# Minibinder mutants against an SRPBCC family protein

The target was an SRPBCC family protein from the Terrabacteria group.

Target sequence: MVNYKISMDINKPINEVVSLYTNLGRMTEWEPGLKEIIETKGKLFNTGSEGVLVFHYQNQEMRMKTFVESNQLPKQITIIYEMMGTWNRCVNNFKQVNAITVWEMNVEFRFSKPTETPKEKFIEQTTSGMKLFKAFVEQN

Starting binder sequence: DEDDEKLEEILEALQELFKDVQKLMEAFDSGKGDDKNVTKKLKRLIEEVEKLLDEVDEIKDDDDVEELKFFLKRILLFLLQFLNAILSARENQ

In silico complex, binder last:
Amino acid sequence: MVNYKISMDINKPINEVVSLYTNLGRMTEWEPGLKEIIETKGKLFNTGSEGVLVFHYQNQEMRMKTFVESNQLPKQITIIYEMMGTWNRCVNNFKQVNAITVWEMNVEFRFSKPTETPKEKFIEQTTSGMKLFKAFVEQN
Amino acid sequence: DEDDEKLEEILEALQELFKDVQKLMEAFDSGKGDDKNVTKKLKRLIEEVEKLLDEVDEIKDDDDVEELKFFLKRILLFLLQFLNAILSARENQ
Repeated sequence: MVNYKISMDINKPINEVVSLYTNLGRMTEWEPGLKEIIETKGKLFNTGSEGVLVFHYQNQEMRMKTFVESNQLPKQITIIYEMMGTWNRCVNNFKQVNAITVWEMNVEFRFSKPTETPKEKFIEQTTSGMKLFKAFVEQN
Repeated sequence: DEDDEKLEEILEALQELFKDVQKLMEAFDSGKGDDKNVTKKLKRLIEEVEKLLDEVDEIKDDDDVEELKFFLKRILLFLLQFLNAILSARENQ
């Protein structure tokens, strides 16, 4: 099991941040390569809902299954992502501090046994994605 | 120009890489692959993705290059997760 946290300040109020994070129609504006979102059970991002994120680069496609384990927004939303049998759980915490939002993502990758997996590559990718969402929100 | 030619080479390598990943996943899901053989091929694919990421970093940044970097990084994370799942399953036998 690989666990890590990343915290980031977003210079916008919590309701604006959360509204944009869960705006299905605008996810393609900040998630690189995301071209289509398919709702397969319920409506995203209600608790218990399921979907598929479809990523493209030119003629290559990747599909990532999503499951919303818990939606307690604006404070917290927990989403499980699965691709080809791999599993990760992302707990997103949001807290308003004055006029800004503190966003903490707690990420868990499950393996049946701890291994020497280089954690820095996972952290780098997560941080990069969080920075893109931050930039998107702050430009609105 | 040189950046355009480099991008074309990377795109061709990516297409071959994606085919190899799909073949590896099909072999693993069907149970036809030896676990040591799957692990060896998987480690080689990880090295190929890391090489492609290094080559992309040498190209002048624009929006298309940034999308390619994220796509390659998603593949890399998938392959690392897959490798860990296989290694963990072998230790539990």

All structures and binding effects here are model predictions, and experiments might show otherwise.

## 1. N84K, S88R

Both mutations lay late in binder helix 3. Asn84 had touched target Phe111 and hydrogen-bonded to Thr117, while Ser88 had bonded to target Ser112. The mutant was predicted to bind far more tightly than the start and became the incumbent.

The pose shifted. Lys84 met target Thr115 and bonded to the Glu116 backbone, and Arg88 met target Lys113 and bonded to the Pro114 backbone. Long basic side chains probably suited this loop's carbonyls, though contacts also changed elsewhere.

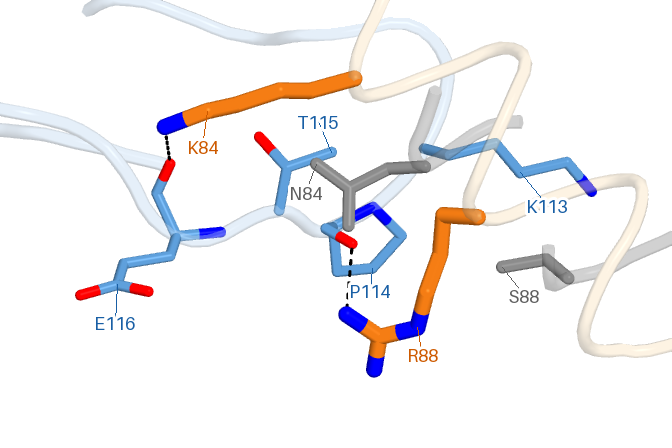
N84K and S88R by target Lys113 to Glu116, with the old binder laid onto the new pose (old side chains gray, new orange, target blue). Here and below, any dashes link polar atoms that lie close in one sampled model; a bond that most other predictions lack is treated as absent in the text.

## 2. E67K, F78Y

In helix 3, Glu67 had rested on target Pro32, and Phe78 on target Met64, Met83, Met84, Thr86 and Phe109. The predicted effect was positive, and both mutations were kept.

Lys67 added a hydrogen bond to the target's Glu29 backbone, while Tyr78 held the same patch except Phe109. A positive charge may have suited the acidic surroundings of Glu29, but neither mutation was tested alone.

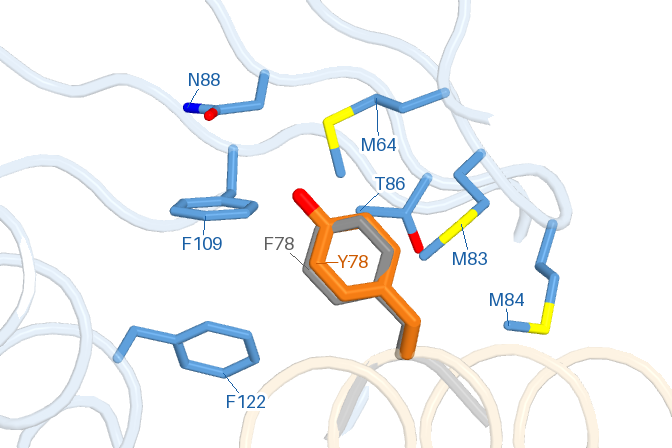
F78Y among target Met64, Met83, Met84, Thr86 and Phe109.

## 3. E8L, L14M, Y78F, Q81M

In helix 1, Glu8 had hydrogen-bonded to target Gln58 and Leu14 had touched target Gln60. In helix 3, Tyr78 had occupied the methionine-rich patch, and Gln81 had bonded to target Thr115 and Thr117. Predicted binding was about the same, so the incumbent stayed.

Leu8 and Met81 lost those bonds, although Met81 still packed against target Phe111 and Phe122. Met14 retained its contact and Phe78 regained target Phe109. Nonpolar packing may have offset the losses.

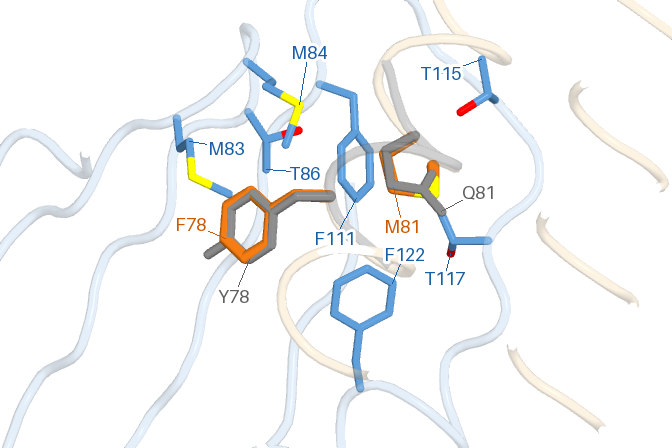
Q81M and Y78F near target Met83, Thr86, Phe111 and Thr117.

## 4. E66D, F71N, R88Y, A89L

Along helix 3, Glu66 had touched target Leu132, and Phe71 had covered target Phe55, His56, Tyr57, Gln60 and Met62. Arg88 and Ala89 had both met target Lys113. This mutant was far inferior to the incumbent by the score.

Asn71 reached only target Pro32 and Asp66 had no lasting contact, while Tyr88 and Leu89 stayed on Lys113. Removing a ring from the target's aromatic strand was probably a major cost.

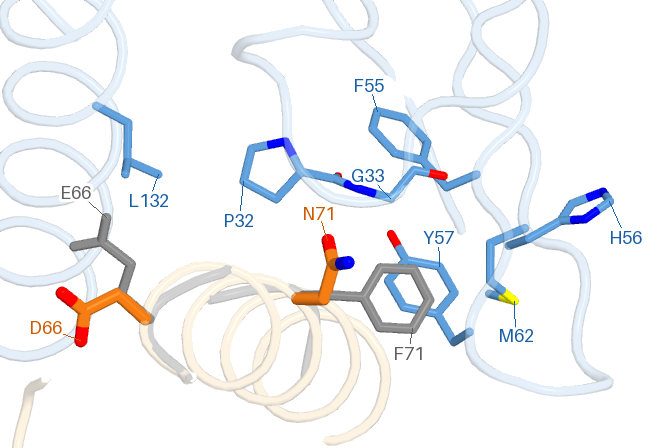
F71N and E66D with target Pro32, Phe55, Tyr57 and Leu132.

## 5. E8D, L77K

Glu8 had bonded to target Gln58, and Leu77, midway along helix 3, had lain against target Lys121 and Gln125. The predicted effect was strongly negative, and the pair was dropped.

The binder could not be placed reliably, so its contacts were unknown. Lys77 might have been repelled by target Lys121 while also sacrificing hydrophobic packing.

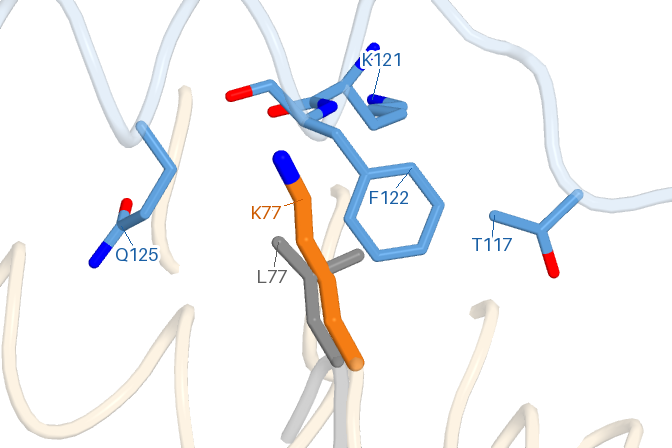
L77K laid onto the incumbent's pose, beside target Lys121, Phe122 and Gln125.

## 6. Q15S, R74Q, F82Y, R88I

Gln15 in helix 1 had touched target Gln60. In helix 3, Arg74 had formed a salt bridge with target Glu31, while Phe82 and Arg88 had met target Met84 and Lys113, respectively. The mutant was level with the incumbent by the score and was not adopted.

Gln74 exchanged the salt bridge for a hydrogen bond to target Gln125, perhaps an even trade. Tyr82 and Ile88 kept the same partners, and Ser15 only grazed Gln60.

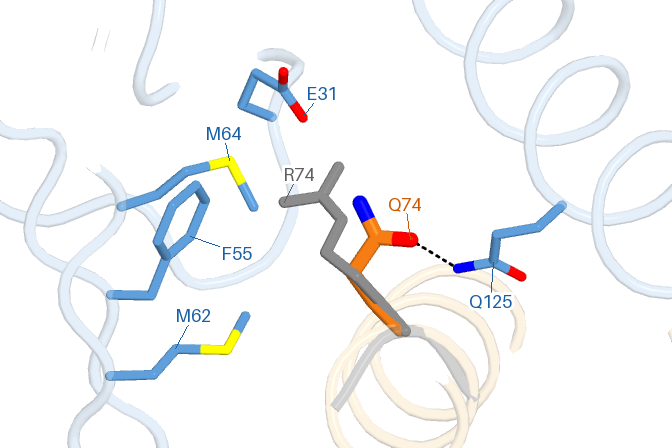
R74Q with target Glu31, Met62 and Gln125.

## 7. F71N, K73S, I75W, A89E

In helix 3, Phe71 had covered the aromatic strand and Lys73 had brushed target Glu124 and Gln125. Ile75 had touched target Gln60 and Met62, and Ala89 target Lys113. The mutant was predicted to bind more weakly than the incumbent.

Asn71 again reached only target Pro32. Trp75 packed against target Tyr57 and Met62, Ser73 bonded to target Gln125, and Glu89 paired with target Lys113. These gains may have partly made up for the missing ring.

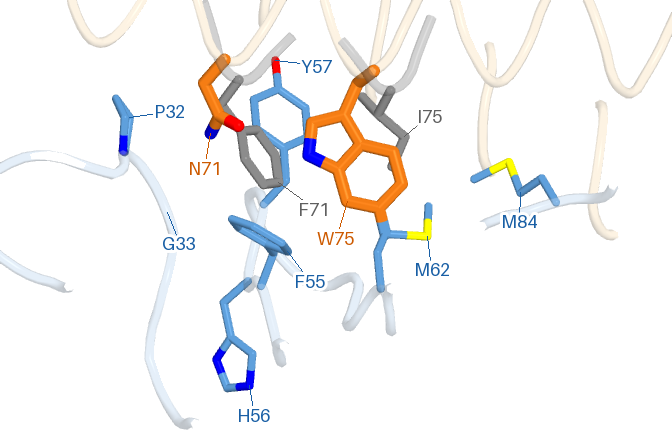
F71N and I75W near target Pro32, Phe55, Tyr57 and Met62.

## 8. L14F, L77I

Leu14 had leaned on target Gln60, and Leu77 on target Lys121 and Gln125. Binding was predicted to be much weaker, leaving the incumbent in place.

Phe14 made no stable contact, and Ile77 touched target Phe122 instead of Lys121. Binder Leu11 lost target Gln58, and binder Lys67 lost its backbone hydrogen bond. The bulkier ring or isoleucine's branch near the backbone may have disturbed how the helices sat.

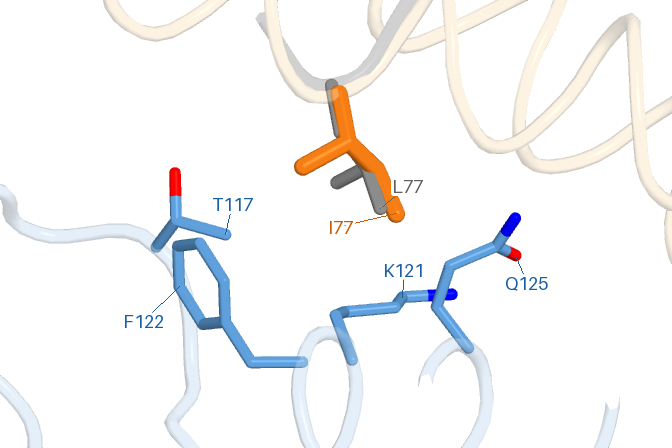
L77I beside target Lys121, Phe122 and Gln125.

## 9. L68F, K73H, L77G, Q81L

All four mutations fell in helix 3. Leu68 had touched target Tyr57, Lys73 and Leu77 had faced the target helix bearing Gln125, and Gln81 had bonded to target Thr115 and Thr117. By the score, the mutant was far inferior and was discarded.

No dependable binding geometry emerged. Gly77 removed a packing side chain and may have loosened the helix, while Leu81 could not supply glutamine's hydrogen bonds.

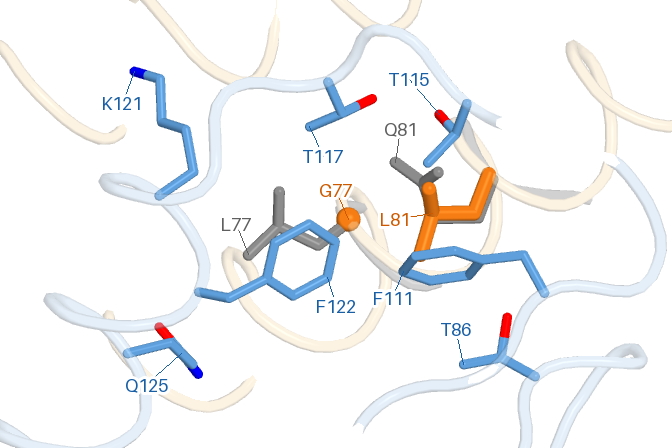
Q81L and L77G laid onto the incumbent's pose, near target Thr115, Thr117, Lys121 and Phe122.

## 10. Q15R, F71L

Gln15 had met target Gln60, and Phe71 had spanned target Phe55, His56, Tyr57, Gln60 and Met62. The predicted effect was negative, so neither mutation was kept.

Leu71 held only Phe55 and Tyr57, and Arg15 scarcely reached Gln60. Hydrophobicity alone seemed insufficient at binder position 71, where the broad ring had covered more surface.

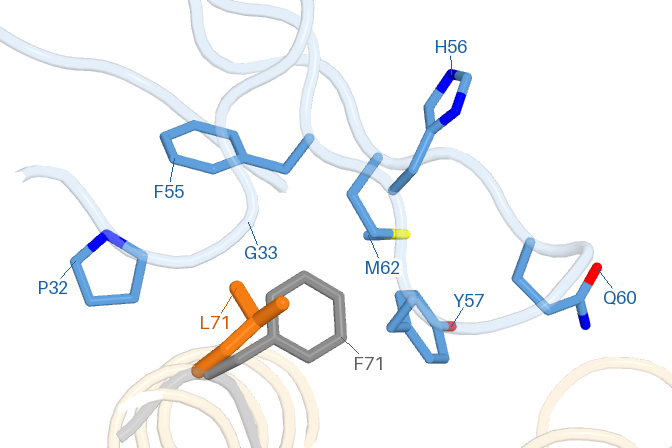
F71L against target Phe55, His56, Tyr57, Gln60 and Met62.

## 11. L14A, F70L

Leu14 had touched target Gln60. Phe70, in helix 3, had sat between target Pro32 and the helical face of Gln125, Ser128, Gly129 and Leu132. The mutant was predicted to bind far more weakly than the incumbent.

Ala14 lost its contact, and Leu70 no longer packed against Gln125 or Gly129. Leucine probably underfilled the space over the glycine, though Ala14 could have shared the blame.

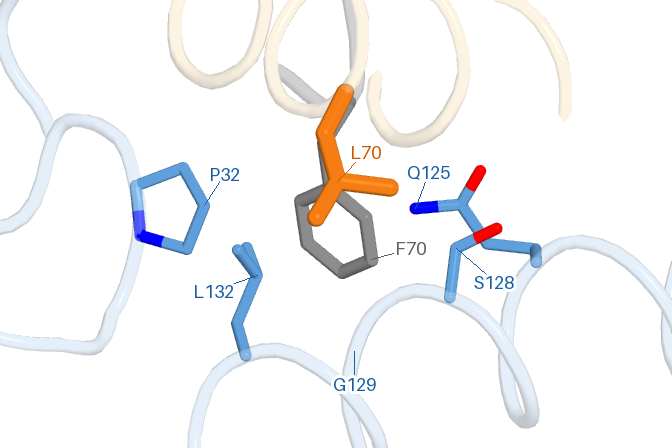
F70L with target Pro32, Gln125, Ser128, Gly129 and Leu132.

## 12. F70H, Q81N

Phe70 had filled that same site, while Gln81 had touched target Phe111 and Phe122 and bonded to Thr115 and Thr117. This pair proved inferior by the score, and the incumbent remained.

His70 lost target Gly129 but added hydrogen bonds to Gln125 and Ser128. Asn81 kept both threonine bonds but lost Phe122, and other binder contacts with target Met84 and Lys113 disappeared. Reduced packing may have outweighed the new bonds.

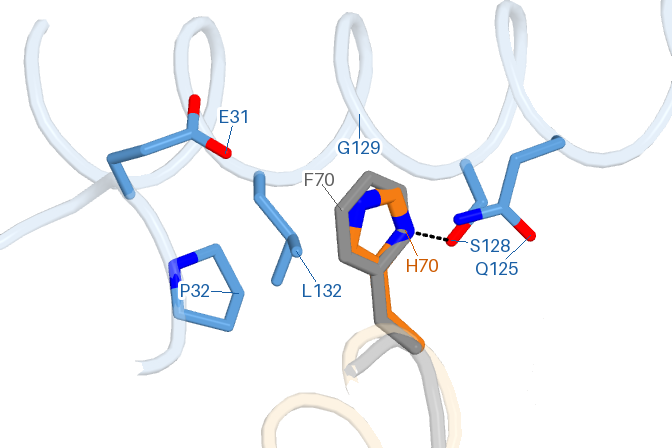
F70H near target Pro32, Gln125, Ser128 and Gly129.

## 13. E8L, L77V

Glu8 had hydrogen-bonded to target Gln58, and Leu77 had contacted target Lys121 and Gln125. Weaker binding was predicted, and the mutant was set aside.

Val77 touched only target Phe122, which binder Gln81 lost, and Leu8 merely skimmed Gln58. Since E8L had also appeared in the neutral third mutant, valine's shorter reach was the likelier cause.

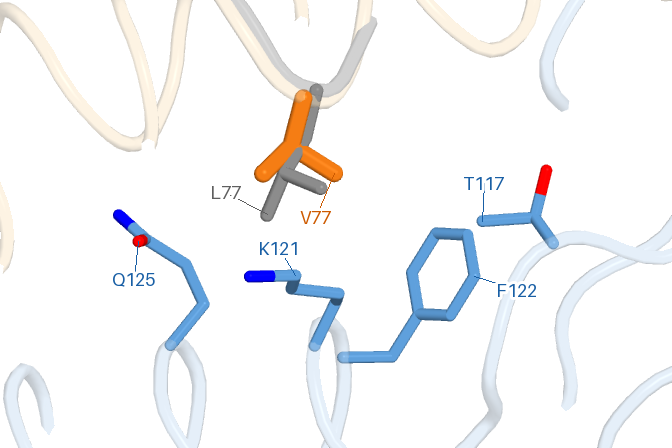
L77V by target Lys121, Phe122 and Gln125.

## 14. D1G, E66K, F70H, K73G

Asp1, at the binder's N-terminus, had made no lasting contact. Glu66 had touched target Leu132, Phe70 had lain between target Pro32 and the neighboring helix, and Lys73 had grazed target Glu124 and Gln125. The mutant was predicted to bind more tightly and became the incumbent.

His70 again bonded to target Gln125 and Ser128, Lys66 stayed on Leu132, and the glycines made little or no contact. Binder Asp54 gained a salt bridge to target Lys121 and Tyr78 a hydrogen bond to target Asn88, although Phe71 lost target Phe55. Because F70H had fared differently in mutant 12, its context probably mattered: Gln81 was intact here, and Gly73 may have let the helices settle closer.

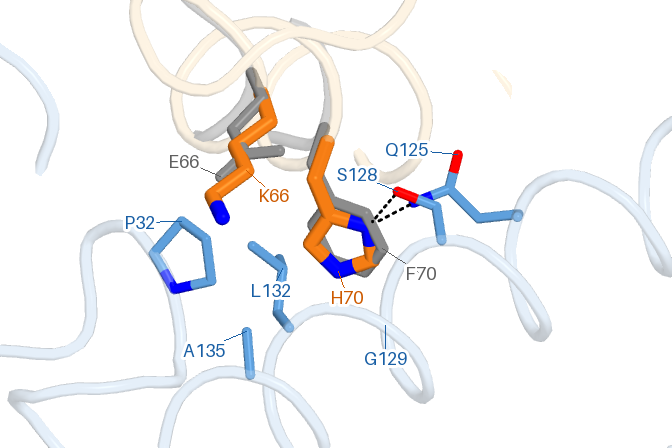
F70H and E66K with target Pro32, Gln125, Ser128 and Leu132.

## 15. I75M, K84W

Ile75 had rested on target Gln60 and Met62, and Lys84 in the incumbent had bonded to target Thr117. The predicted effect was neutral, and neither mutation was carried forward.

Met75 kept only Met62, while Trp84 lay against target Thr115 and Glu116. Binder Arg88 gained a salt bridge to Glu116, but Tyr78 lost its bond to target Asn88. Gains and losses apparently balanced.

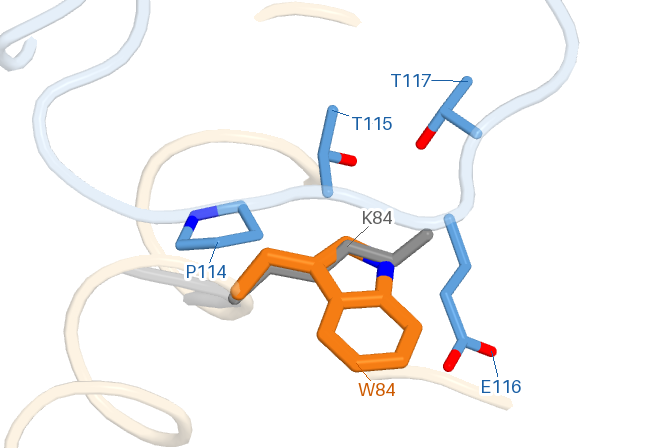
K84W beside target Pro114, Thr115, Glu116 and Thr117.

## 16. E5K, R74F, L80I, Q93A

Glu5 in helix 1 and the terminal Gln93 had lacked steady partners, and Leu80 in helix 3 had brushed target Thr117. Arg74 had paired with target Glu31 and contacted Phe55 and Gln125. The mutant was inferior to the incumbent by the score.

Phe74 packed against target Phe55, Met64 and Met83, while the other mutated positions gained nothing. Unlike the earlier Gln74, it offered no polar bond in place of the salt bridge, which may explain the difference.

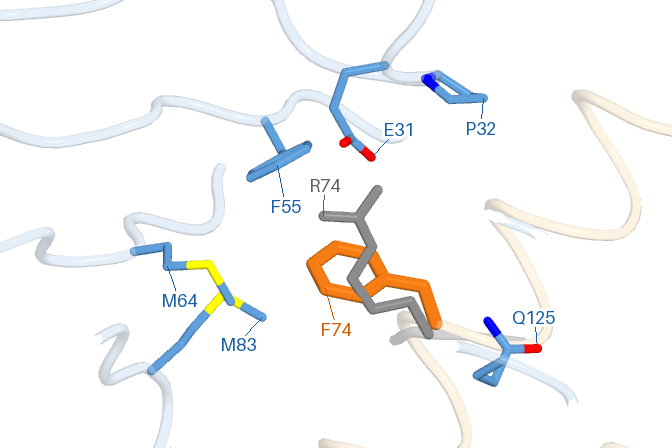
R74F among target Glu31, Phe55, Met64, Met83 and Gln125.

## The final design and what the target favored

Mutant 14 was the best overall and was predicted to bind far more tightly than the start. It carried D1G, E66K, E67K, F70H, K73G, F78Y, N84K and S88R.

Final binder sequence: GEDDEKLEEILEALQELFKDVQKLMEAFDSGKGDDKNVTKKLKRLIEEVEKLLDEVDEIKDDDDVKKLKHFLGRILLYLLQFLKAILRARENQ

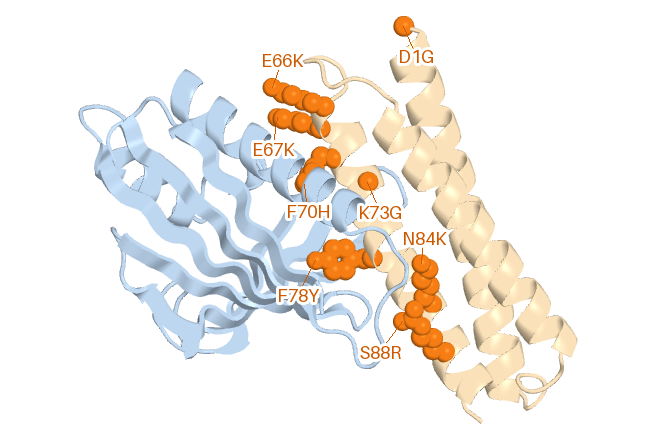
The final complex, with the target pale blue, the binder pale orange and side chains that differ from the start as orange spheres.

Binder helix 3 carried most of the interface. Since mutations always came in groups, the preferences at each position were inferred. The predictions favored Phe71 against target Tyr57, Leu77 against target Lys121, Phe122 and Gln125, and an aromatic residue at 78 in the methionine-rich patch. Position 70 suited a ring, either phenylalanine or, in a suitable context, a hydrogen-bonding histidine.

Around this core, they favored polar arginine or glutamine at 74, a side chain as long as glutamine at 81, and Lys67 near target Glu29. Lys84 and Arg88 together brought a large predicted gain along the target's Lys113 to Thr117 loop, though both positions later tolerated bulky nonpolar residues. The predictions argued against smaller side chains at 71, leucine at 70, phenylalanine at 74, and lysine, glycine or beta-branched residues at 77.